# Minibinder replacements against a bacterial MBL fold metallo-hydrolase

A loop phenylalanine marks the site on this target, a bacterial MBL fold metallo-hydrolase, alongside a pair of leucines and a cluster of histidines.

Target sequence: MKEAKNRKLLELHLGPIRTNCYLMIRTDKKEALIIDPGDGAAAVAAKLTEEGVTPKAILLTHGHRDHIGAVPELRKHYGIPVYVGEADQEMLGSADKNLSSGLFGETFTMQADKLLKDGDQLELAGFSIRVFHTPGHTPGGCCFYFPEEKVLFSGDTLFCGSVGRTDFPGGSGSALRTSVRRLLKELPGDTEVYPGHEGDTSIEQERRWNPYA

Starting minibinder, 68 residues: QMTAKELYEYFAEQMKNMPKLLKKMGYEEASKTVKNERKEFMKWYKENKDTADDEEVRKQFRRYAGFM

Modelled complex:
Amino acid sequence: MKEAKNRKLLELHLGPIRTNCYLMIRTDKKEALIIDPGDGAAAVAAKLTEEGVTPKAILLTHGHRDHIGAVPELRKHYGIPVYVGEADQEMLGSADKNLSSGLFGETFTMQADKLLKDGDQLELAGFSIRVFHTPGHTPGGCCFYFPEEKVLFSGDTLFCGSVGRTDFPGGSGSALRTSVRRLLKELPGDTEVYPGHEGDTSIEQERRWNPYA
Amino acid sequence: QMTAKELYEYFAEQMKNMPKLLKKMGYEEASKTVKNERKEFMKWYKENKDTADDEEVRKQFRRYAGFM
């Protein structure tokens, strides 16, 4: 877990496959961003209360069920906007396309409030954020780059030593390869990468060792 | 980190409908892949559950399955 001047990053492991949910906190403002709250809305809310912070937005790296499951409850409870890549909006409304019907036979759907495009600049909770549209795992997959904090939330595009699978609906192996290479080329090497699953890494490490570099 | 039991239950219970969904959507190759991933991990788990620790089960899980 990363802690710096006026900033704190918390990682929660939520749901049956313990998907990484991130809380990006401005400790001086007592505000936070929620990234990929895949499950456990009560646990997310309890952590925010423990930290004494108010969430200002939910950012979704992509629209698969294991990244979105707590969104409706958190959105309603806090009255905050939900952001998703434009090309993933459709799957949020379809239990088949968001894969929830494949997980426990669920009929889960939801809606987002704000649609993201490549290169969007966001100012939220005291953070400056650059949005990368990184298709391949999903058509609307996004990575969220925090240049001041030197952090990237990569969802299921870039992992430590691997990349997201591309064989599910809307996936593309060629798009993913392009997306990963773009991230590795454009981002500073000292950028820390916080993926949707498993452990963190860095742009320099993946530039050096990732099979898709 | 997931425990060995949580990883087994992921494939035994939570992923059991994924091959059917993928086939319904016209993704027959992905359906076969997930079905084989589930089958091979569950077979490995049954053969090794009494001797493997949680870290070894996690390594085998990653070998047989991608994340969503």
């Amino acid at each position: 877990m990363k802690e710096a001047k006026n900033r704190k990053l918390l990682e929660l492991h939520l749901g049956p496959i313990r998907t990484n949910c991130y809380l990006m906190i401005r400790t001086d403002k007592k505000e936070a961003l929620i990234i990929d709250p895949g499950d456990g809305a009560a646990a997310v809310a309890a952590k925010l209360t423990e930290e004494g912070v108010t969430p200002k937005a939910i950012l979704l790296t992509h629209g698969h069920r294991d990244h979105i499951g707590a969104v409706p409850e958190l959105r309603k409870h806090y009255g905050i906007p939900v952001y998703v890549g434009e090309a993933d909006q459709e799957m949020l409304g379809s239990a088949d396309k968001n894969l929830s019907s494949g997980l426990f036979g669920e009929t889960f759907t939801m809606q987002a409030d704000k649609l993201l495009k490549d290169g969007d600049q966001l100012e939220l909770a005291g953070f400056s954020i650059r949005v990368f549209h990184t298709p391949g795992h999903t058509p609307g997959g996004c990575c969220f780059y925090f240049p001041e904090e030197k952090v990237l939330f990569s969802g299921d595009t870039l992992f430590c030593g691997s990349v997201g699978r591309t064989d599910f609906p809307g996936g593309s192996g060629s798009a993913l390869r392009t997306s990963v290479r773009r991230l590795l080329k454009e981002l500073p090497g000292d950028t820390e990468v916080y993926p949707g699953h498993e452990g963190d890494t860095s742009i320099e490490q993946e530039r050096r060792w990732n099979p898709y570099a | 980190q997931m425990t060995a039991k949580e990883l087994y239950e992921y494939f035994a219970e939570q992923m059991k409908n994924m091959p059917k969904l993928l086939k319904k959507m016209g993704y027959e190759e992905a359906s076969k892949t997930v079905k084989n991933e589930r089958k091979e991990f569950m077979k490995w788990y049954k053969e090794n559950k009494d001797t493997a620790d949680d870290e070894e089960v996690r390594k085998q899980f990653r070998r047989y399955a991608g994340f969503m």

That phenylalanine, target Phe168, initially lay against binder Leu22, Tyr27, Val34 and Met68. The binder's first helix ran across target Leu99, Gly102 and Leu103, while its tail reached the histidines. All structures and binding effects described here were computed, and would need confirming by experiment. Each mutant was made from, and compared with, the best design so far, called the working design.

1. Bearing M25Y and R58K, the binder was predicted to bind with about unchanged strength, and neither replacement was kept. Binder Met25, in helix 1, had rested on target Asp96, Lys97 and Pro169. Tyrosine touched only Asp96 but added a hydrogen bond to it, possibly an even trade. Binder Arg58 had merely grazed target Glu198, so lysine had little to lose.

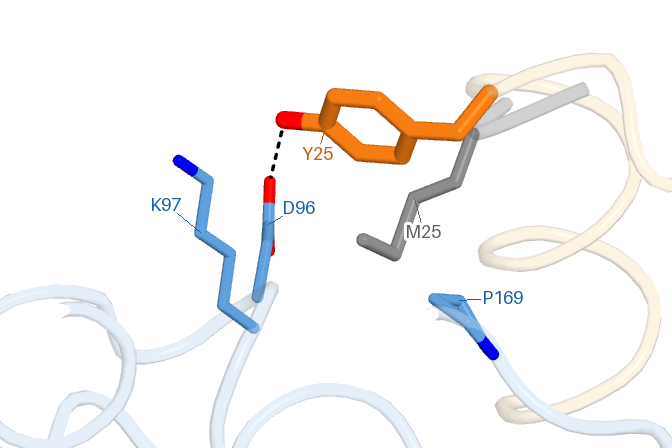
M25Y beside target Asp96, Lys97 and Pro169, with the old side chain gray, the new one orange and target residues blue. Throughout, dashed lines are the polar contacts of just the one model drawn; the description keeps to bonds found in a majority of the models.

2. The computed effect of M18G and M25Q on binding was a large reduction, and the mutant was dropped. Binder Met18 had covered target Leu99, Gly102 and Leu103, whereas glycine scarcely reached Gly102, and the binder shifted on the target. Binder Gln25 hydrogen-bonded to target Asp96 much as the tolerated tyrosine had. Suspicion therefore fell on glycine, which removes a nonpolar side chain and tends to loosen helices.

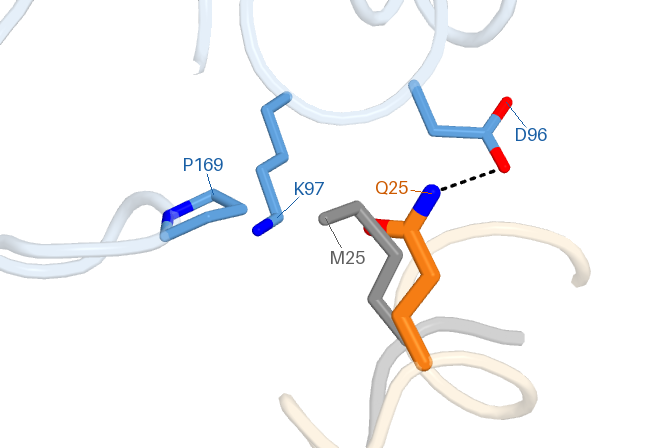
M25Q with target Asp96, Lys97 and Pro169.

3. The binder with E28P and A30S was expected to bind about as avidly as the working design, which stayed in place. In helix 2, binder position 28 made no lasting contact either way. Ser30 sat against target Asp167 as alanine had and added a hydrogen bond to its backbone, while binder Tyr27 left target Phe168. A new hydrogen bond often gains little, since both partners must give up water.

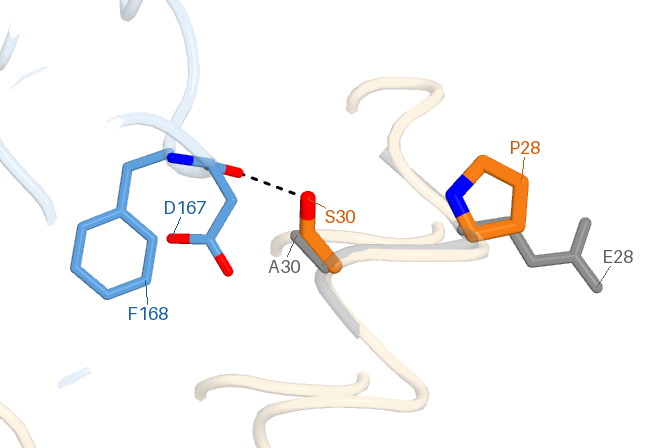
A30S and E28P with target Asp167 and Phe168.

4. With M15Y and L22Q, the binder was predicted to bind far less strongly, and both were discarded. In helix 1, Met15 had only brushed target Leu103, but Leu22 had nestled against target Phe168 and Pro169. The mutant could not be placed reliably, leaving its contacts unknown. A polar amide would plausibly suit those nonpolar rings poorly, although the bulky tyrosine may also have interfered.

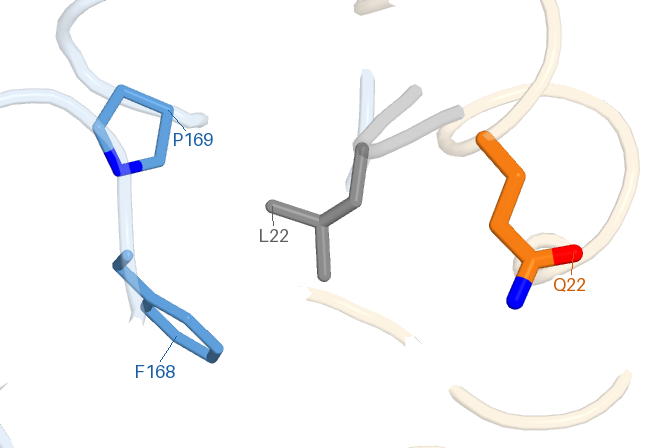
L22Q laid onto the earlier design's pose, with target Phe168 and Pro169.

5. The modelled effect of E28L and A65M was an improvement in binding, and this mutant became the working design. Binder position 28 remained out of contact. In helix 3, Ala65 had lacked a steady partner, whereas Met65 hydrogen-bonded through its backbone to target Arg165. Contacts around target Pro16 and Ile17 also rearranged, with binder Phe11 now meeting both. Since alanine has the same backbone, the gain may have reflected a subtle reseating, though neither replacement was tested alone.

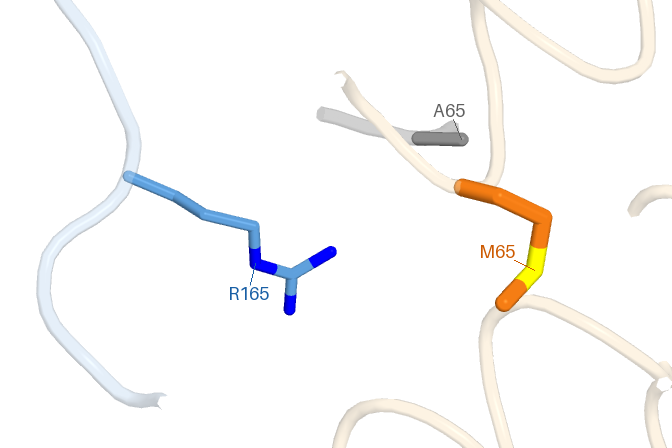
A65M with target Arg165.

6. The binder carrying L21P and A30I was expected to bind far less avidly than the working design and was set aside. Binder Leu21 had lain across target Asp96, Leu99 and Gly102, and binder Ala30 against target Asp167. No dependable arrangement emerged for the mutant. Proline, lacking a backbone amide hydrogen, may have distorted helix 1, and branched isoleucine may have crowded a spot that accepted alanine and serine.

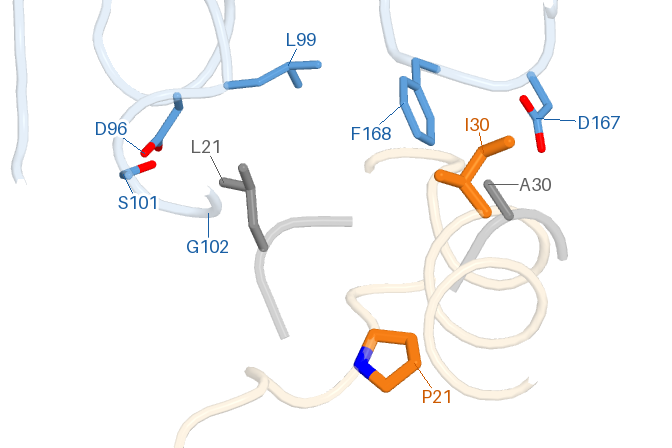
L21P and A30I laid onto the earlier design's pose, with target Asp96, Leu99, Ser101, Gly102, Asp167 and Phe168.

7. Bearing R62F, the binder had about the same predicted binding strength, so arginine stayed. Binder Arg62, in helix 3, had formed a salt bridge with target Glu198 and leaned on target Ile17 while hydrogen-bonding to its backbone. Phenylalanine preserved only the packing against Ile17. Either the polar links contributed little, or the nonpolar ring made up for them.

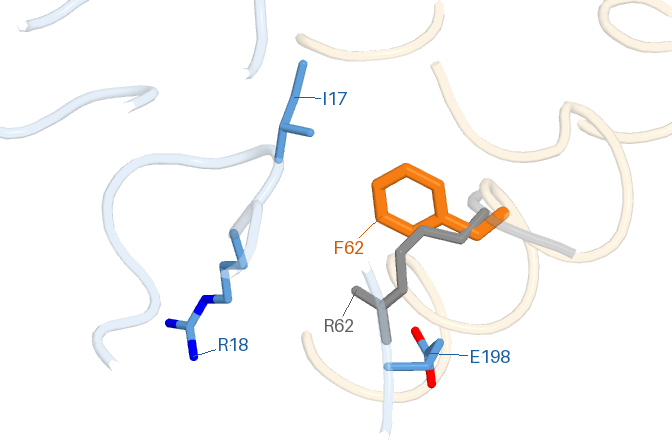
R62F with target Ile17, Arg18 and Glu198.

8. Judged against the working design, E29D and F67M improved computed binding, and both were carried forward. Binder position 29, in helix 2, had no steady contact before or after. In the tail, Met67 met target Phe159, His197 and Glu198, just as phenylalanine had, while the backbone of binder Met68 gained a hydrogen bond to target His67. Flexible methionine may have let the tail settle better, but its share could not be separated from that of E29D.

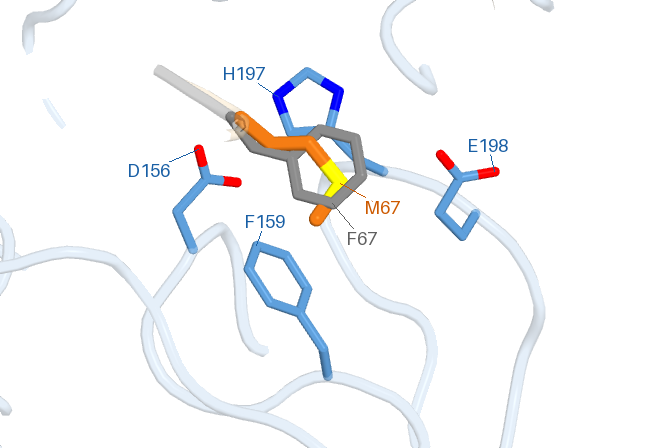
F67M with target Asp156, Phe159, His197 and Glu198.

9. The mutant with K32E and D54E was expected to bind about as avidly as the working design and was not adopted. Neither binder position, in helices 2 and 3 respectively, engaged the target before or after, which probably explains why even a charge reversal was tolerated.

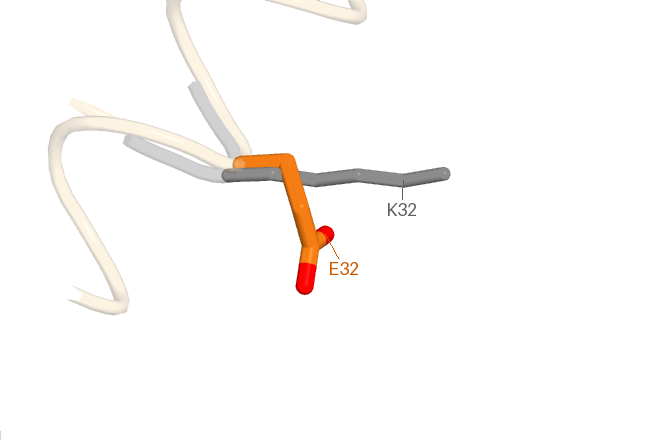
K32E, with no target residue near enough to draw.

10. Carrying E55Y and M68Q, the binder was modelled to bind with roughly unchanged strength, and the working design stood. Binder position 55, in helix 3, had no lasting contact in either form. Binder Met68 had set its side chain against target Leu99, Leu103 and Phe168, with its backbone hydrogen-bonded to the histidine cluster. Glutamine instead lay against target Glu198 and bonded through its backbone to target Ser162. The tail apparently had a comparable alternative placement.

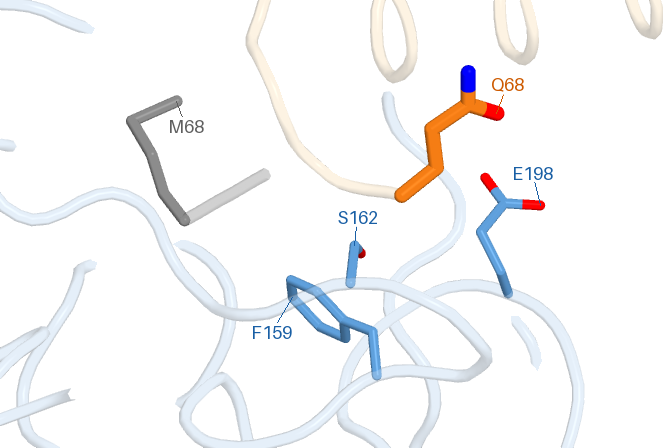
M68Q with target Phe159, Ser162 and Glu198, the old binder laid onto the new pose.

11. The predicted effect of L21N and M68L was a large reduction in binding, and neither was retained. Binder Asn21 hydrogen-bonded to the backbone of target Ser101 but lost leucine's packing on Asp96, Leu99 and Gly102. The salt bridge from binder Lys24 to target Asp96 also disappeared. Binder Leu68 gave up methionine's contacts to rest on target Phe159, His197 and Glu198. Because the previous mutant had tolerated a relocated tail, losing Leu21 seemed the likelier cause.

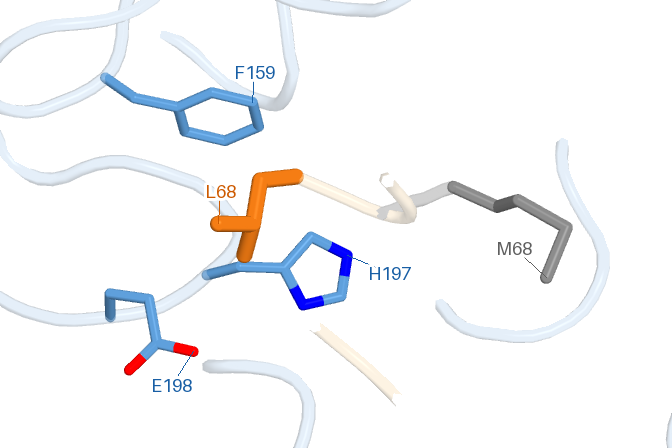
M68L with target Phe159, His197 and Glu198, the old binder laid onto the new pose.

12. The binder with P19V was expected to bind more avidly than the working design and took its place. Neither residue at binder position 19 made steady contact with the target, so the benefit was presumably indirect. Removing proline restores a backbone hydrogen-bond donor, which may have steadied helix 1 near Met18, Leu21 and Leu22. Among other small shifts, binder Tyr10 regained target Pro16, and binder Gln14 hydrogen-bonded to the backbone of target Phe104.

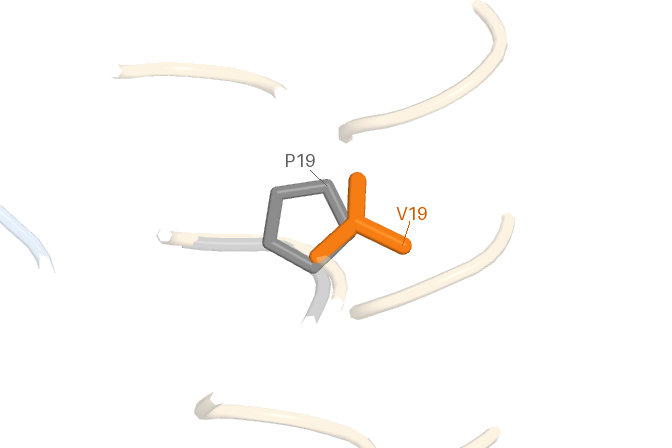
P19V, with no target residue near enough to draw.

13. Bearing Y10V and M18W, the binder was predicted to bind less strongly, and the pair was dropped. Binder Tyr10 had spanned target Pro16 and Phe104, and the shorter valine held neither. Binder Trp18 kept methionine's partners, target Leu99, Leu103 and Phe168. The lost aromatic packing offered the simpler explanation, although tryptophan's bulk could also have carried a cost.

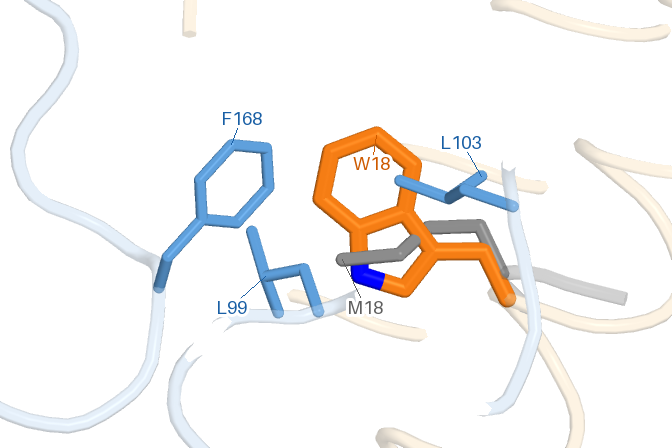
M18W with target Leu99, Leu103 and Phe168.

14. The computed effect of K20E on binding was essentially neutral, and lysine stayed. Although binder position 20 adjoined Leu21 in helix 1, neither lysine nor glutamate engaged the target. Consecutive helical residues point in different directions, which probably left this charge free to vary.

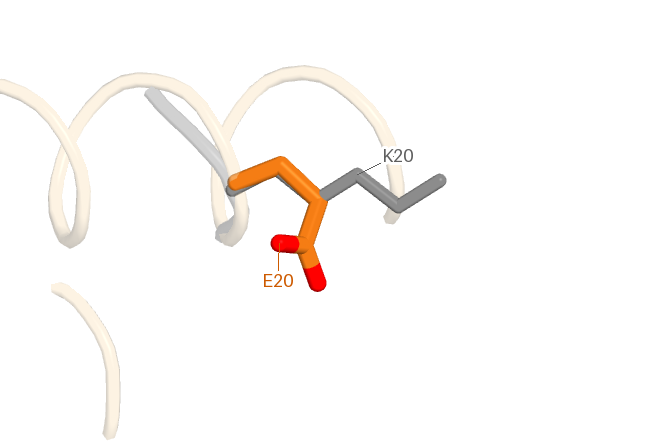
K20E, with no target residue near enough to draw.

15. The binder with E55K and R62H was expected to bind less avidly than the working design and was not kept. Binder Glu55 had by now formed a salt bridge with target Arg18, which lysine could not make. Binder His62 retained arginine's packing and hydrogen bond with target Ile17 but lost the bridge to Glu198. Since R62F had tolerated that loss, a positive charge near Arg18, or losing both bridges together, was the more plausible cause.

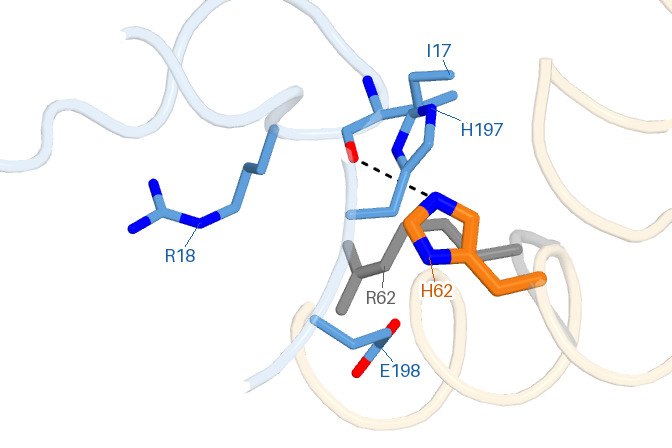
R62H with target Ile17, Arg18, His197 and Glu198.

The best design overall was mutant 12, which combined P19V, E28L, E29D, A65M and F67M. It was predicted to bind far better than the starting design, with a confidently modelled interface.

Final sequence: QMTAKELYEYFAEQMKNMVKLLKKMGYLDASKTVKNERKEFMKWYKENKDTADDEEVRKQFRRYMGMM

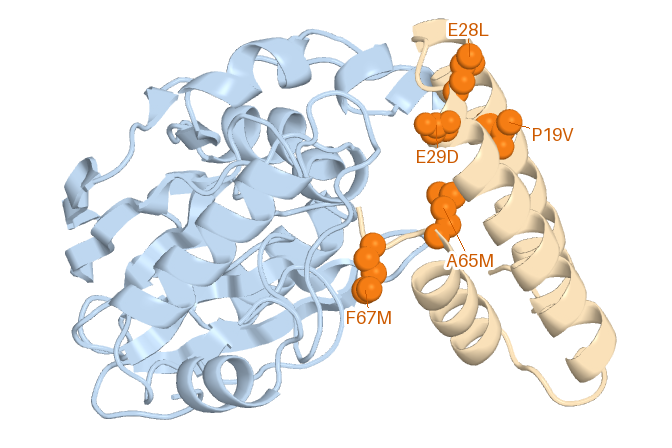
The whole final complex, with the target pale blue, the binder pale orange and side chains that differ from the start as orange spheres.

Against this target, the predictions favored a proline-free first helix with a nonpolar face, in which binder Met18, Leu21 and Leu22 covered target Leu99, Leu103, Phe168 and Pro169. Aromatic binder residues at 10 and 11 covered target Pro16, Ile17 and Phe104. The favored design also had methionines at 65 and 67, near target Arg165 and His197 respectively. Salt bridges joined binder Lys24, Glu37, Glu55 and Arg62 to target Asp96, Arg165, Arg18 and Glu198, in that order. Binder positions 25 and 68 tolerated some polar replacements, and 62 accepted phenylalanine.

The predictions disfavored mutants with glycine at binder position 18, proline at 21, or polar amides at 21 or 22. Less severely, they disfavored a small residue at 10 with tryptophan at 18, and lysine at 55 with histidine at 62. All of these came in paired replacements, so blame for any single one remains an inference.